The target is a beta/gamma crystallin family protein from an unclassified Symploca.

Target sequence: MSSIDSKLQELHTIPGVEDLSQENAATCSGGAITLYGLRNHRGANISFQGGAISNLNNLNFGDRASSIEITGNKPWRLWARPNFGGLSKIFLPGKYNLGIILNNNVESIARID

Starting minibinder sequence: SEEVLMKFKEEFAAIAEANMDADDASPFVREVAKLVLRYSNKYGMDIDKLIKVLREYLRSELMEKIIKKLKELQ

Computed backbone of the complex, before any changes:
Amino acid sequence: MSSIDSKLQELHTIPGVEDLSQENAATCSGGAITLYGLRNHRGANISFQGGAISNLNNLNFGDRASSIEITGNKPWRLWARPNFGGLSKIFLPGKYNLGIILNNNVESIARID
Amino acid sequence: SEEVLMKFKEEFAAIAEANMDADDASPFVREVAKLVLRYSNKYGMDIDKLIKVLREYLRSELMEKIIKKLKELQ
Repeated sequence: MSSIDSKLQELHTIPGVEDLSQENAATCSGGAITLYGLRNHRGANISFQGGAISNLNNLNFGDRASSIEITGNKPWRLWARPNFGGLSKIFLPGKYNLGIILNNNVESIARID
Repeated sequence: SEEVLMKFKEEFAAIAEANMDADDASPFVREVAKLVLRYSNKYGMDIDKLIKVLREYLRSELMEKIIKKLKELQ
């Protein structure tokens, strides 16, 4: 086996490719939301990895969210009524205490894709 | 009456949007109370019916503050 063939094989096997794949897989994970029953991300909580929840009352969490955390890179919209109705706001990834309108008043949510 | 109620809801939604991120409820409560009184005084809307409509959007704590403010402004 010639020394040239070994060098070509080394060039095709770049360690950065595996690292890049792992980083790409991590950055491709969707956004998740956690709703907290108390402010400052405390108390009882429930999390969703995506999709939409048309009525949080069906999960015993309607009108309970006081703070939220959104991870990843997808925003979420939160509504004051079931079935994506009423007053609402879109939140980018981050940690938030809900303002006076949505605090203890959220009944539906959806990830914005 | 239905047209007037739709206008009331539109103005309420604008006040709520302006206060969506507020931590202090006092300006919001005052503006909503003023809105209720304006529609009662200018358009003859029943205050109790306007309050019932607002309860569809606002939790009890905020509604109690609005009702208290209404009594202060009357």

All structures and binding effects described here are predicted by computation rather than measured in a laboratory.

## Design 1: R59N

One would expect the R59N variant to bind more tightly than the starting sequence. In a binder loop, R59 hydrogen bonds to the backbone of target I100 and N103. Asparagine gives up the I100 bond, keeps the one to N103 and rests against target N105, while the backbone of binder E56 gains a hydrogen bond to target R81. The shorter polar side chain may let this region settle closer to the target. R59N enters the parent sequence, on which further changes are made.

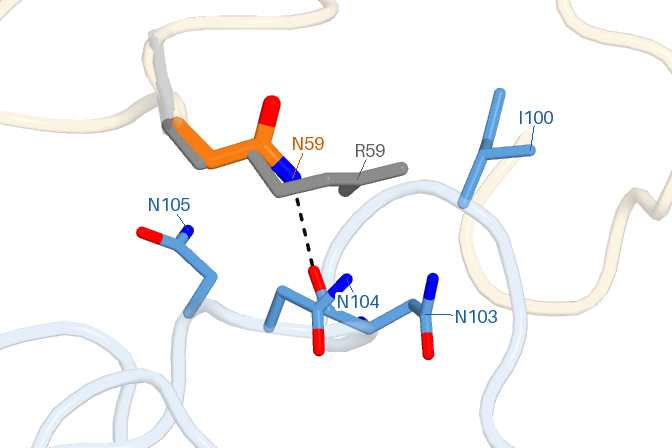
R59N near target I100, N103, N104 and N105, with the old binder laid onto the new pose (old side chain gray, new one orange, target residues blue). Only one of the repeated predictions is pictured each time, with dashes for its possible hydrogen bonds; the description keeps to bonds found in a majority of the models.

## Design 2: A25F

With A25F, the binder is predicted to hold the target far less tightly than the parent sequence does. Both alanine and phenylalanine at this site in binder helix 2 lie against target I100. The contacts alone do not explain the loss, but the ring may be too large for the space. A25 stays.

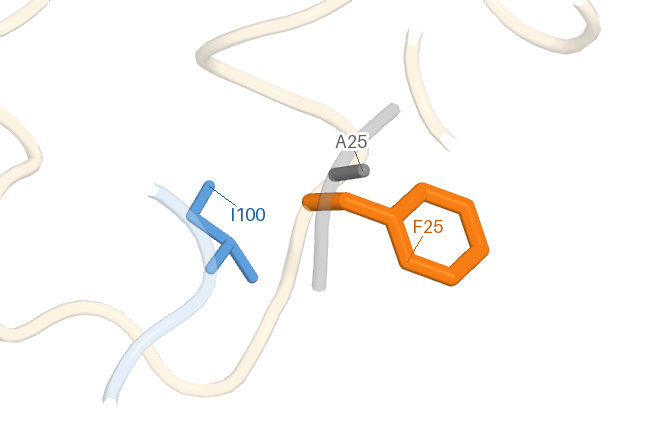
A25F beside target I100.

## Design 3: A22Y

Predicted binding worsens sharply with A22Y. Binder loop residue A22 nestles against target I100, and their backbones share a hydrogen bond. Tyrosine preserves the bond but loses the packing, and a new contact between binder M20 and target S88 does not compensate. The ring probably cannot fit where the methyl group sits, and the change is discarded.

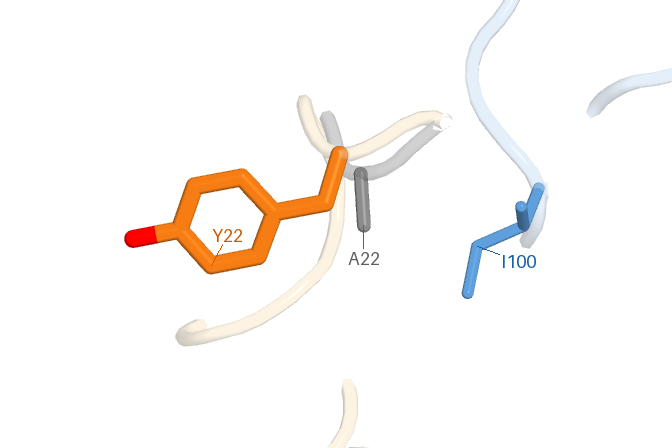
A22Y beside target I100.

## Design 4: N19H

The computed effect of N19H is to leave target engagement comparable to that of the parent sequence. Asparagine and histidine at this position in binder helix 1 both only graze target I100 and I101, so there seems to be little to gain or lose. N19 is retained.

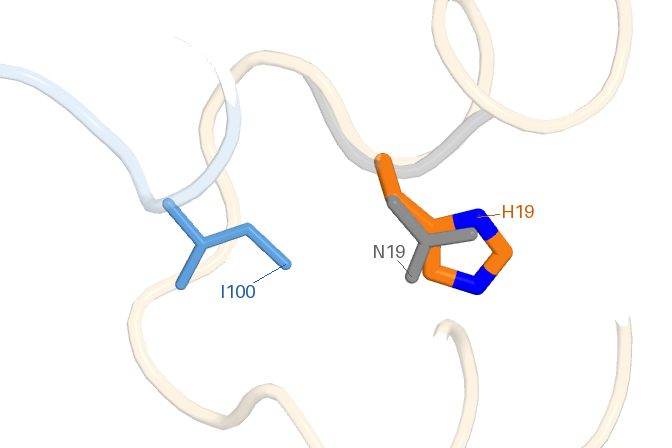
N19H near target I100.

## Design 5: A22V

The A22V variant is expected to bind about as tightly as the parent sequence. Valine keeps the backbone hydrogen bond with target I100 but loses alanine's packing, while binder L62 comes to rest against I100. A modest increase in size may be absorbed by this exchange of contacts. With no clear gain, A22 remains.

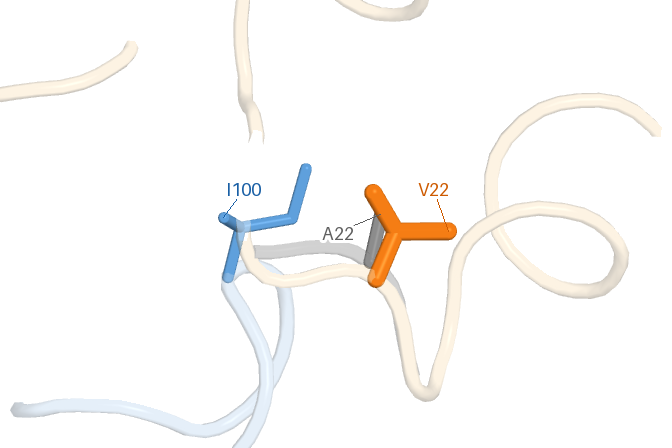
A22V beside target I100.

## Design 6: F28Y

With F28Y, the modelled binder appears to bind far less tightly. F28, in binder helix 2, lies against target I100 and I101. The variant cannot be placed reliably on the target, so its contacts are unknown. One possible cause is the cost of burying tyrosine's hydroxyl among nonpolar side chains. The parent sequence keeps F28.

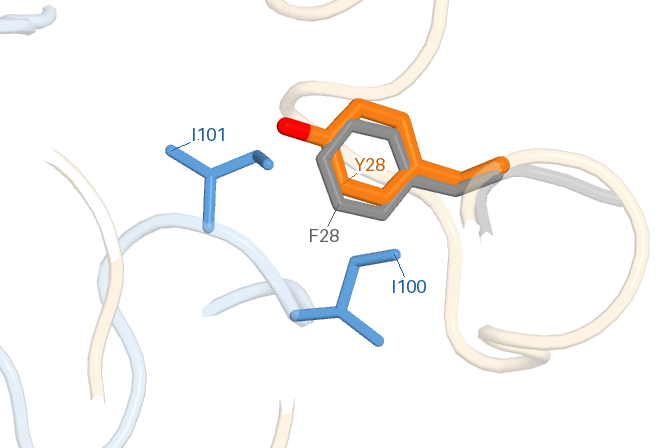
F28Y with target I100 and I101.

## Design 7: L62S

Computed binding falls steeply with L62S. Leucine at this position in binder helix 4 only brushes target I100, as does serine, so direct contacts do not account for the result. Leucine may instead support the binder's own packing in a way that a small polar residue cannot. L62 stays.

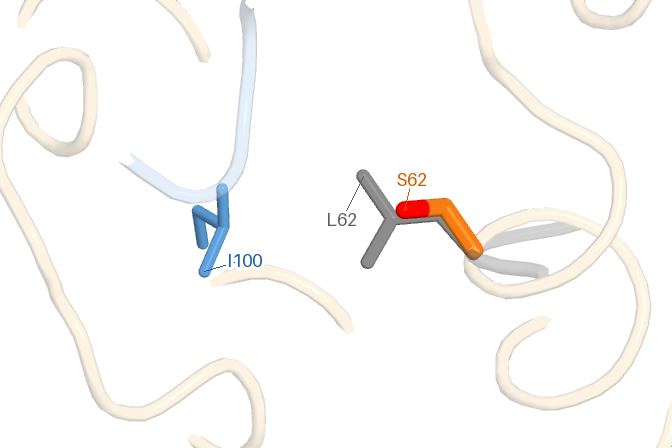
L62S near target I100.

## Design 8: Y57N

The predicted effect of Y57N is better target engagement than the parent sequence offers. In binder helix 3, the backbone of Y57 hydrogen bonds to target N105. Asparagine keeps that bond, sits against target L87 and hydrogen bonds to the L87 backbone. A smaller polar side chain seems to suit this site better than tyrosine, although the new bond need not be the reason. The parent sequence now carries both R59N and Y57N.

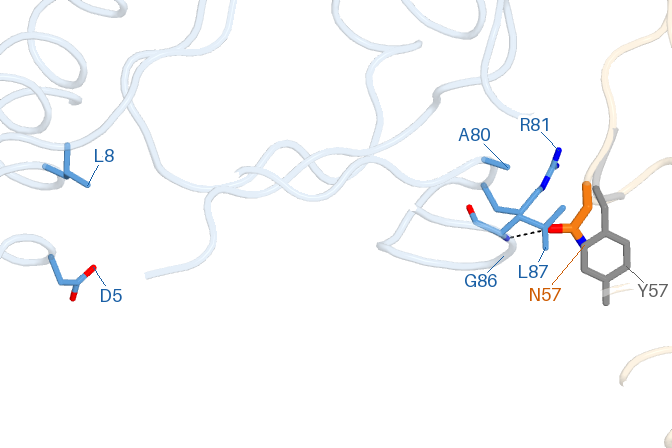
Y57N among target D5, L8, A80, R81, G86 and L87.

## Design 9: A22I

One would expect the A22I variant to bind far more weakly than the new parent sequence. Isoleucine keeps both the packing and the backbone hydrogen bond with target I100, and binder L62 also settles against I100. Elsewhere, the backbone of binder N59 loses a hydrogen bond to target N105. The bulky, branched side chain may shift the binder's seating even though the local contacts survive. The change is dropped.

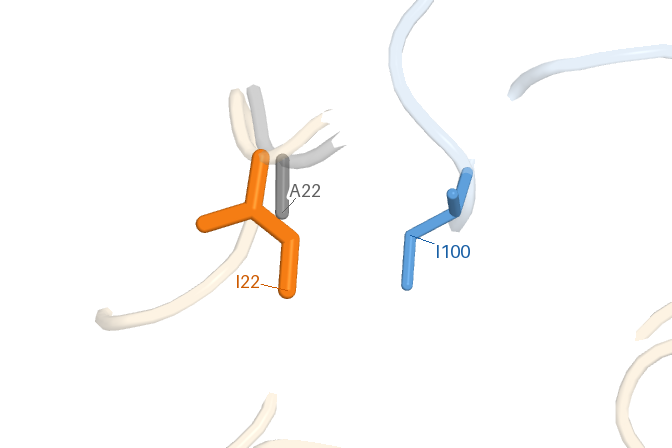
A22I beside target I100.

## Design 10: N19Y

With N19Y, the binder is predicted to bind about as tightly as before. Tyrosine, like asparagine, makes only glancing contact with target I100 and I101. Together with N19H, this suggests a tolerant position at the rim of the interface. The parent sequence is unchanged.

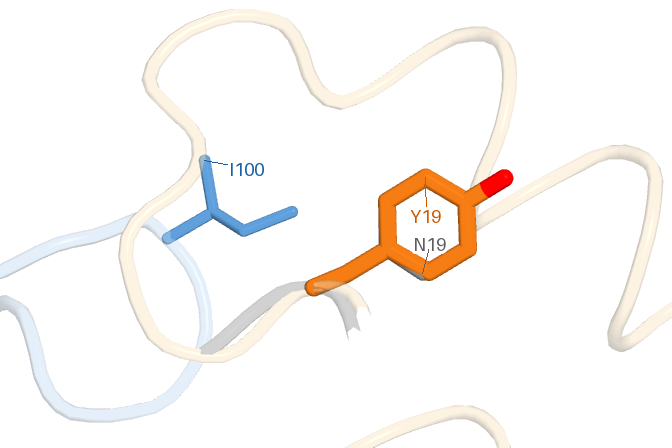
N19Y near target I100.

## Design 11: I67V

Predicted binding holds with I67V. Neither residue at this site in binder helix 4 makes lasting contact with the target, and the binder apparently tolerates the loss of one carbon there. The change is not carried forward.

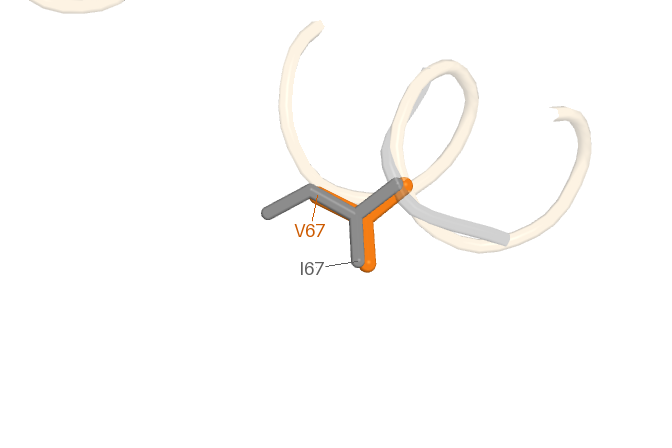
I67V, with no target residue close enough to be drawn.

## Design 12: L62P

The computed effect of L62P is reduced target engagement. Proline loses leucine's light touch on target I100. Binder N59 also loses its backbone hydrogen bond to target N105, while gaining a bond to the backbone of target N104. Proline restricts the backbone and lacks leucine's long nonpolar side chain, so it may disturb helix 4 and the neighbouring loop. L62 is kept.

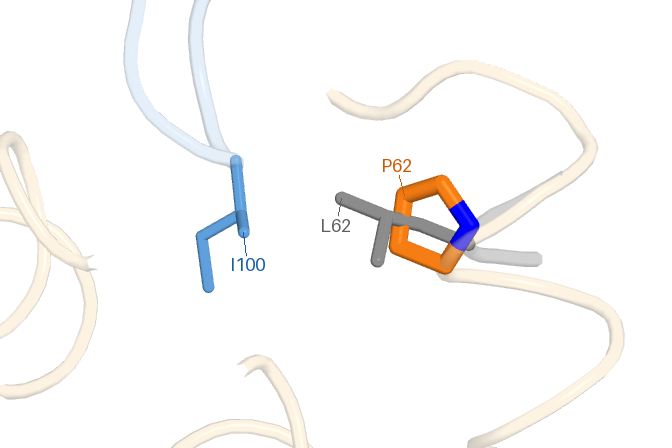
L62P near target I100.

## Design 13: A22M

The A22M variant is expected to bind more weakly than the parent sequence. Methionine keeps the backbone hydrogen bond with target I100 but not the packing. Binder D21 gains packing against target K89, while the backbone of binder N59 loses its bond to target N105. Limited room is again a likely cause, and flexibility may explain why methionine costs less than isoleucine or tyrosine. A22 stays.

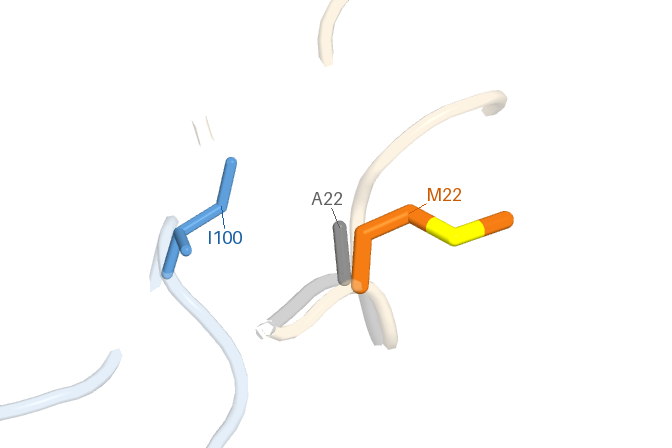
A22M beside target I100.

## Design 14: N59Y

With N59Y, the modelled binder appears to bind much less tightly. Tyrosine lies against target N104 and N105 but forfeits the hydrogen bonds of N59, from its side chain to the target N103 backbone and from its backbone to N105. Packing seems a poor substitute for hydrogen bonding on this polar target loop. N59 is retained.

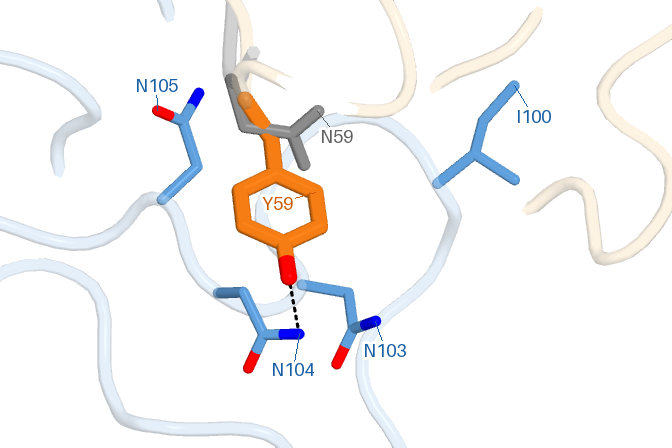
N59Y near target I100, N103, N104 and N105.

## Design 15: D21I

Predicted binding worsens with D21I. Binder loop residue D21 forms a salt bridge with K89, on a target strand. Isoleucine can lean on the lysine but cannot pair with its charge, which plausibly explains the decline. The backbone bond from binder N59 to target N105 also disappears. The parent sequence keeps D21.

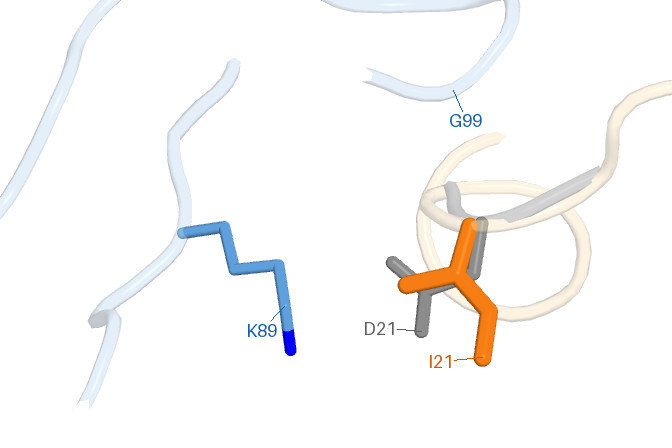
D21I with target K89 and G99.

## Design 16: D23M

D23M has little computed effect on target engagement. In the binder loop, it trades a salt bridge with target R39 for packing against target N97, L98 and G99, and these may roughly balance. Binder N59 again loses its backbone bond to target N105, so that loss does not always signal weaker predicted binding. D23 remains.

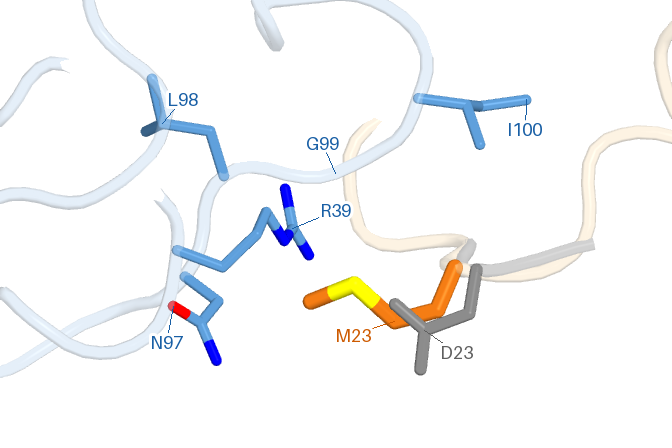
D23M among target R39, N97, L98, G99 and I100.

## Design 17: E56N

One would expect the E56N variant to bind about as tightly as the parent sequence. The backbone of E56, in binder helix 3, hydrogen bonds to target R81, whereas asparagine only skims that residue. This suggests that neither the bond nor the negative charge contributes much. The change is not adopted.

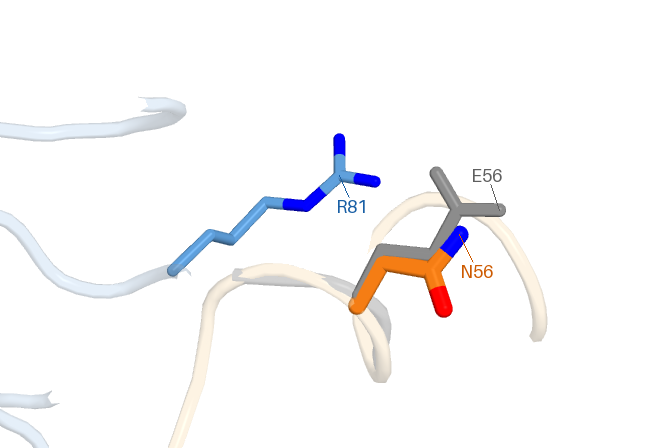
E56N beside target R81.

## Design 18: N57H

With N57H, the binder is predicted to bind about as well as the parent sequence. Histidine keeps the backbone bond to target N105, gives up the packing and hydrogen bond with target L87, and rests against target R81 instead. The L87 bond thus appears replaceable, consistent with a site that accepts polar residues smaller than tyrosine. N57 stays.

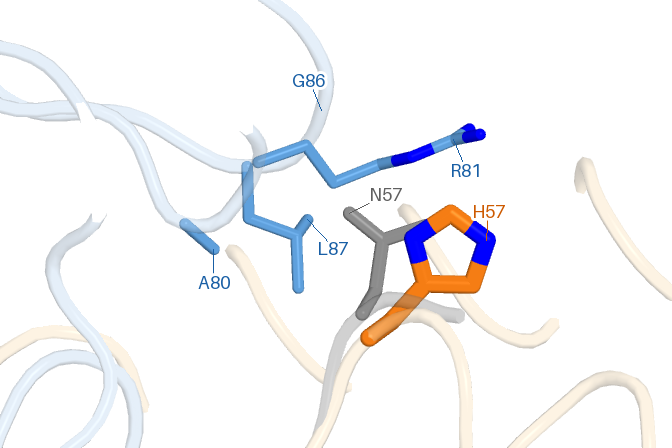
N57H among target A80, R81, G86 and L87.

## Design 19: L62Y

Computed binding worsens greatly with L62Y. Leucine has only slight contact with target I100, and the tyrosine variant yields no dependable bound structure to compare. Since serine, proline and tyrosine all fare worse, leucine's shape and nonpolar character may help organize the binder itself. The change is discarded.

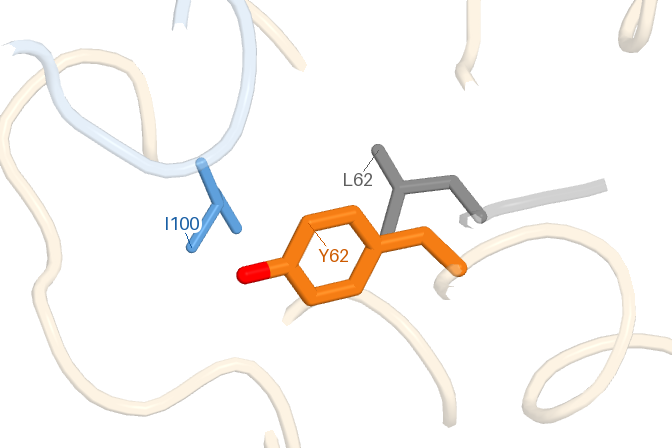
L62Y near target I100.

## The resulting binder

The best design combines R59N and Y57N. It has a confidently modelled interface and is predicted to bind far better than the starting sequence.

Final sequence: SEEVLMKFKEEFAAIAEANMDADDASPFVREVAKLVLRYSNKYGMDIDKLIKVLRENLNSELMEKIIKKLKELQ

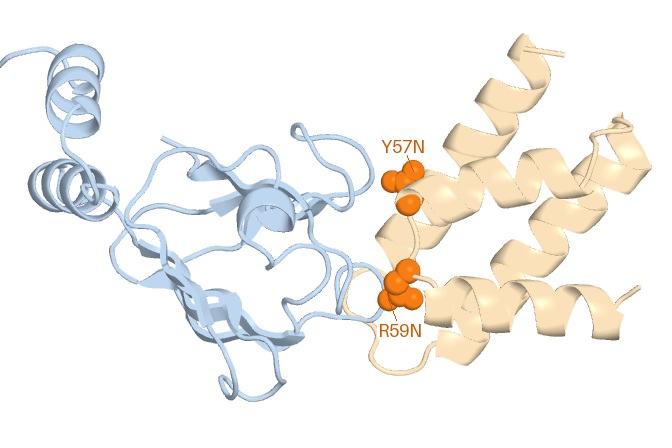
The whole final complex, with the target pale blue, the binder pale orange and the side chains introduced by Y57N and R59N as orange spheres.

The predictions favor a binder that covers the target's nonpolar loop residues with closely fitted side chains. Binder A22, A25 and F28 gather around target I100, with F28 also reaching I101. Positions 22 and 25 are best kept small, although valine is tolerated at 22, and position 28 prefers phenylalanine to tyrosine. Binder F12 and A16 cover target L87, and binder M20 meets target K89, I101 and L102, but alternatives at these positions are untested.

Around this patch, the predictions favor compact polar residues: asparagine at binder position 59 for target N103 and N105, and asparagine or histidine at 57. Aspartate at 21 complements target K89, while binder positions 19, 23, 56 and 67 tolerate the changes tried. The changes to avoid are bulky residues at 22 or 25, tyrosine at 28 or 59, a nonpolar replacement for D21, and substitution of L62, which appears to matter despite its slight contact with the target.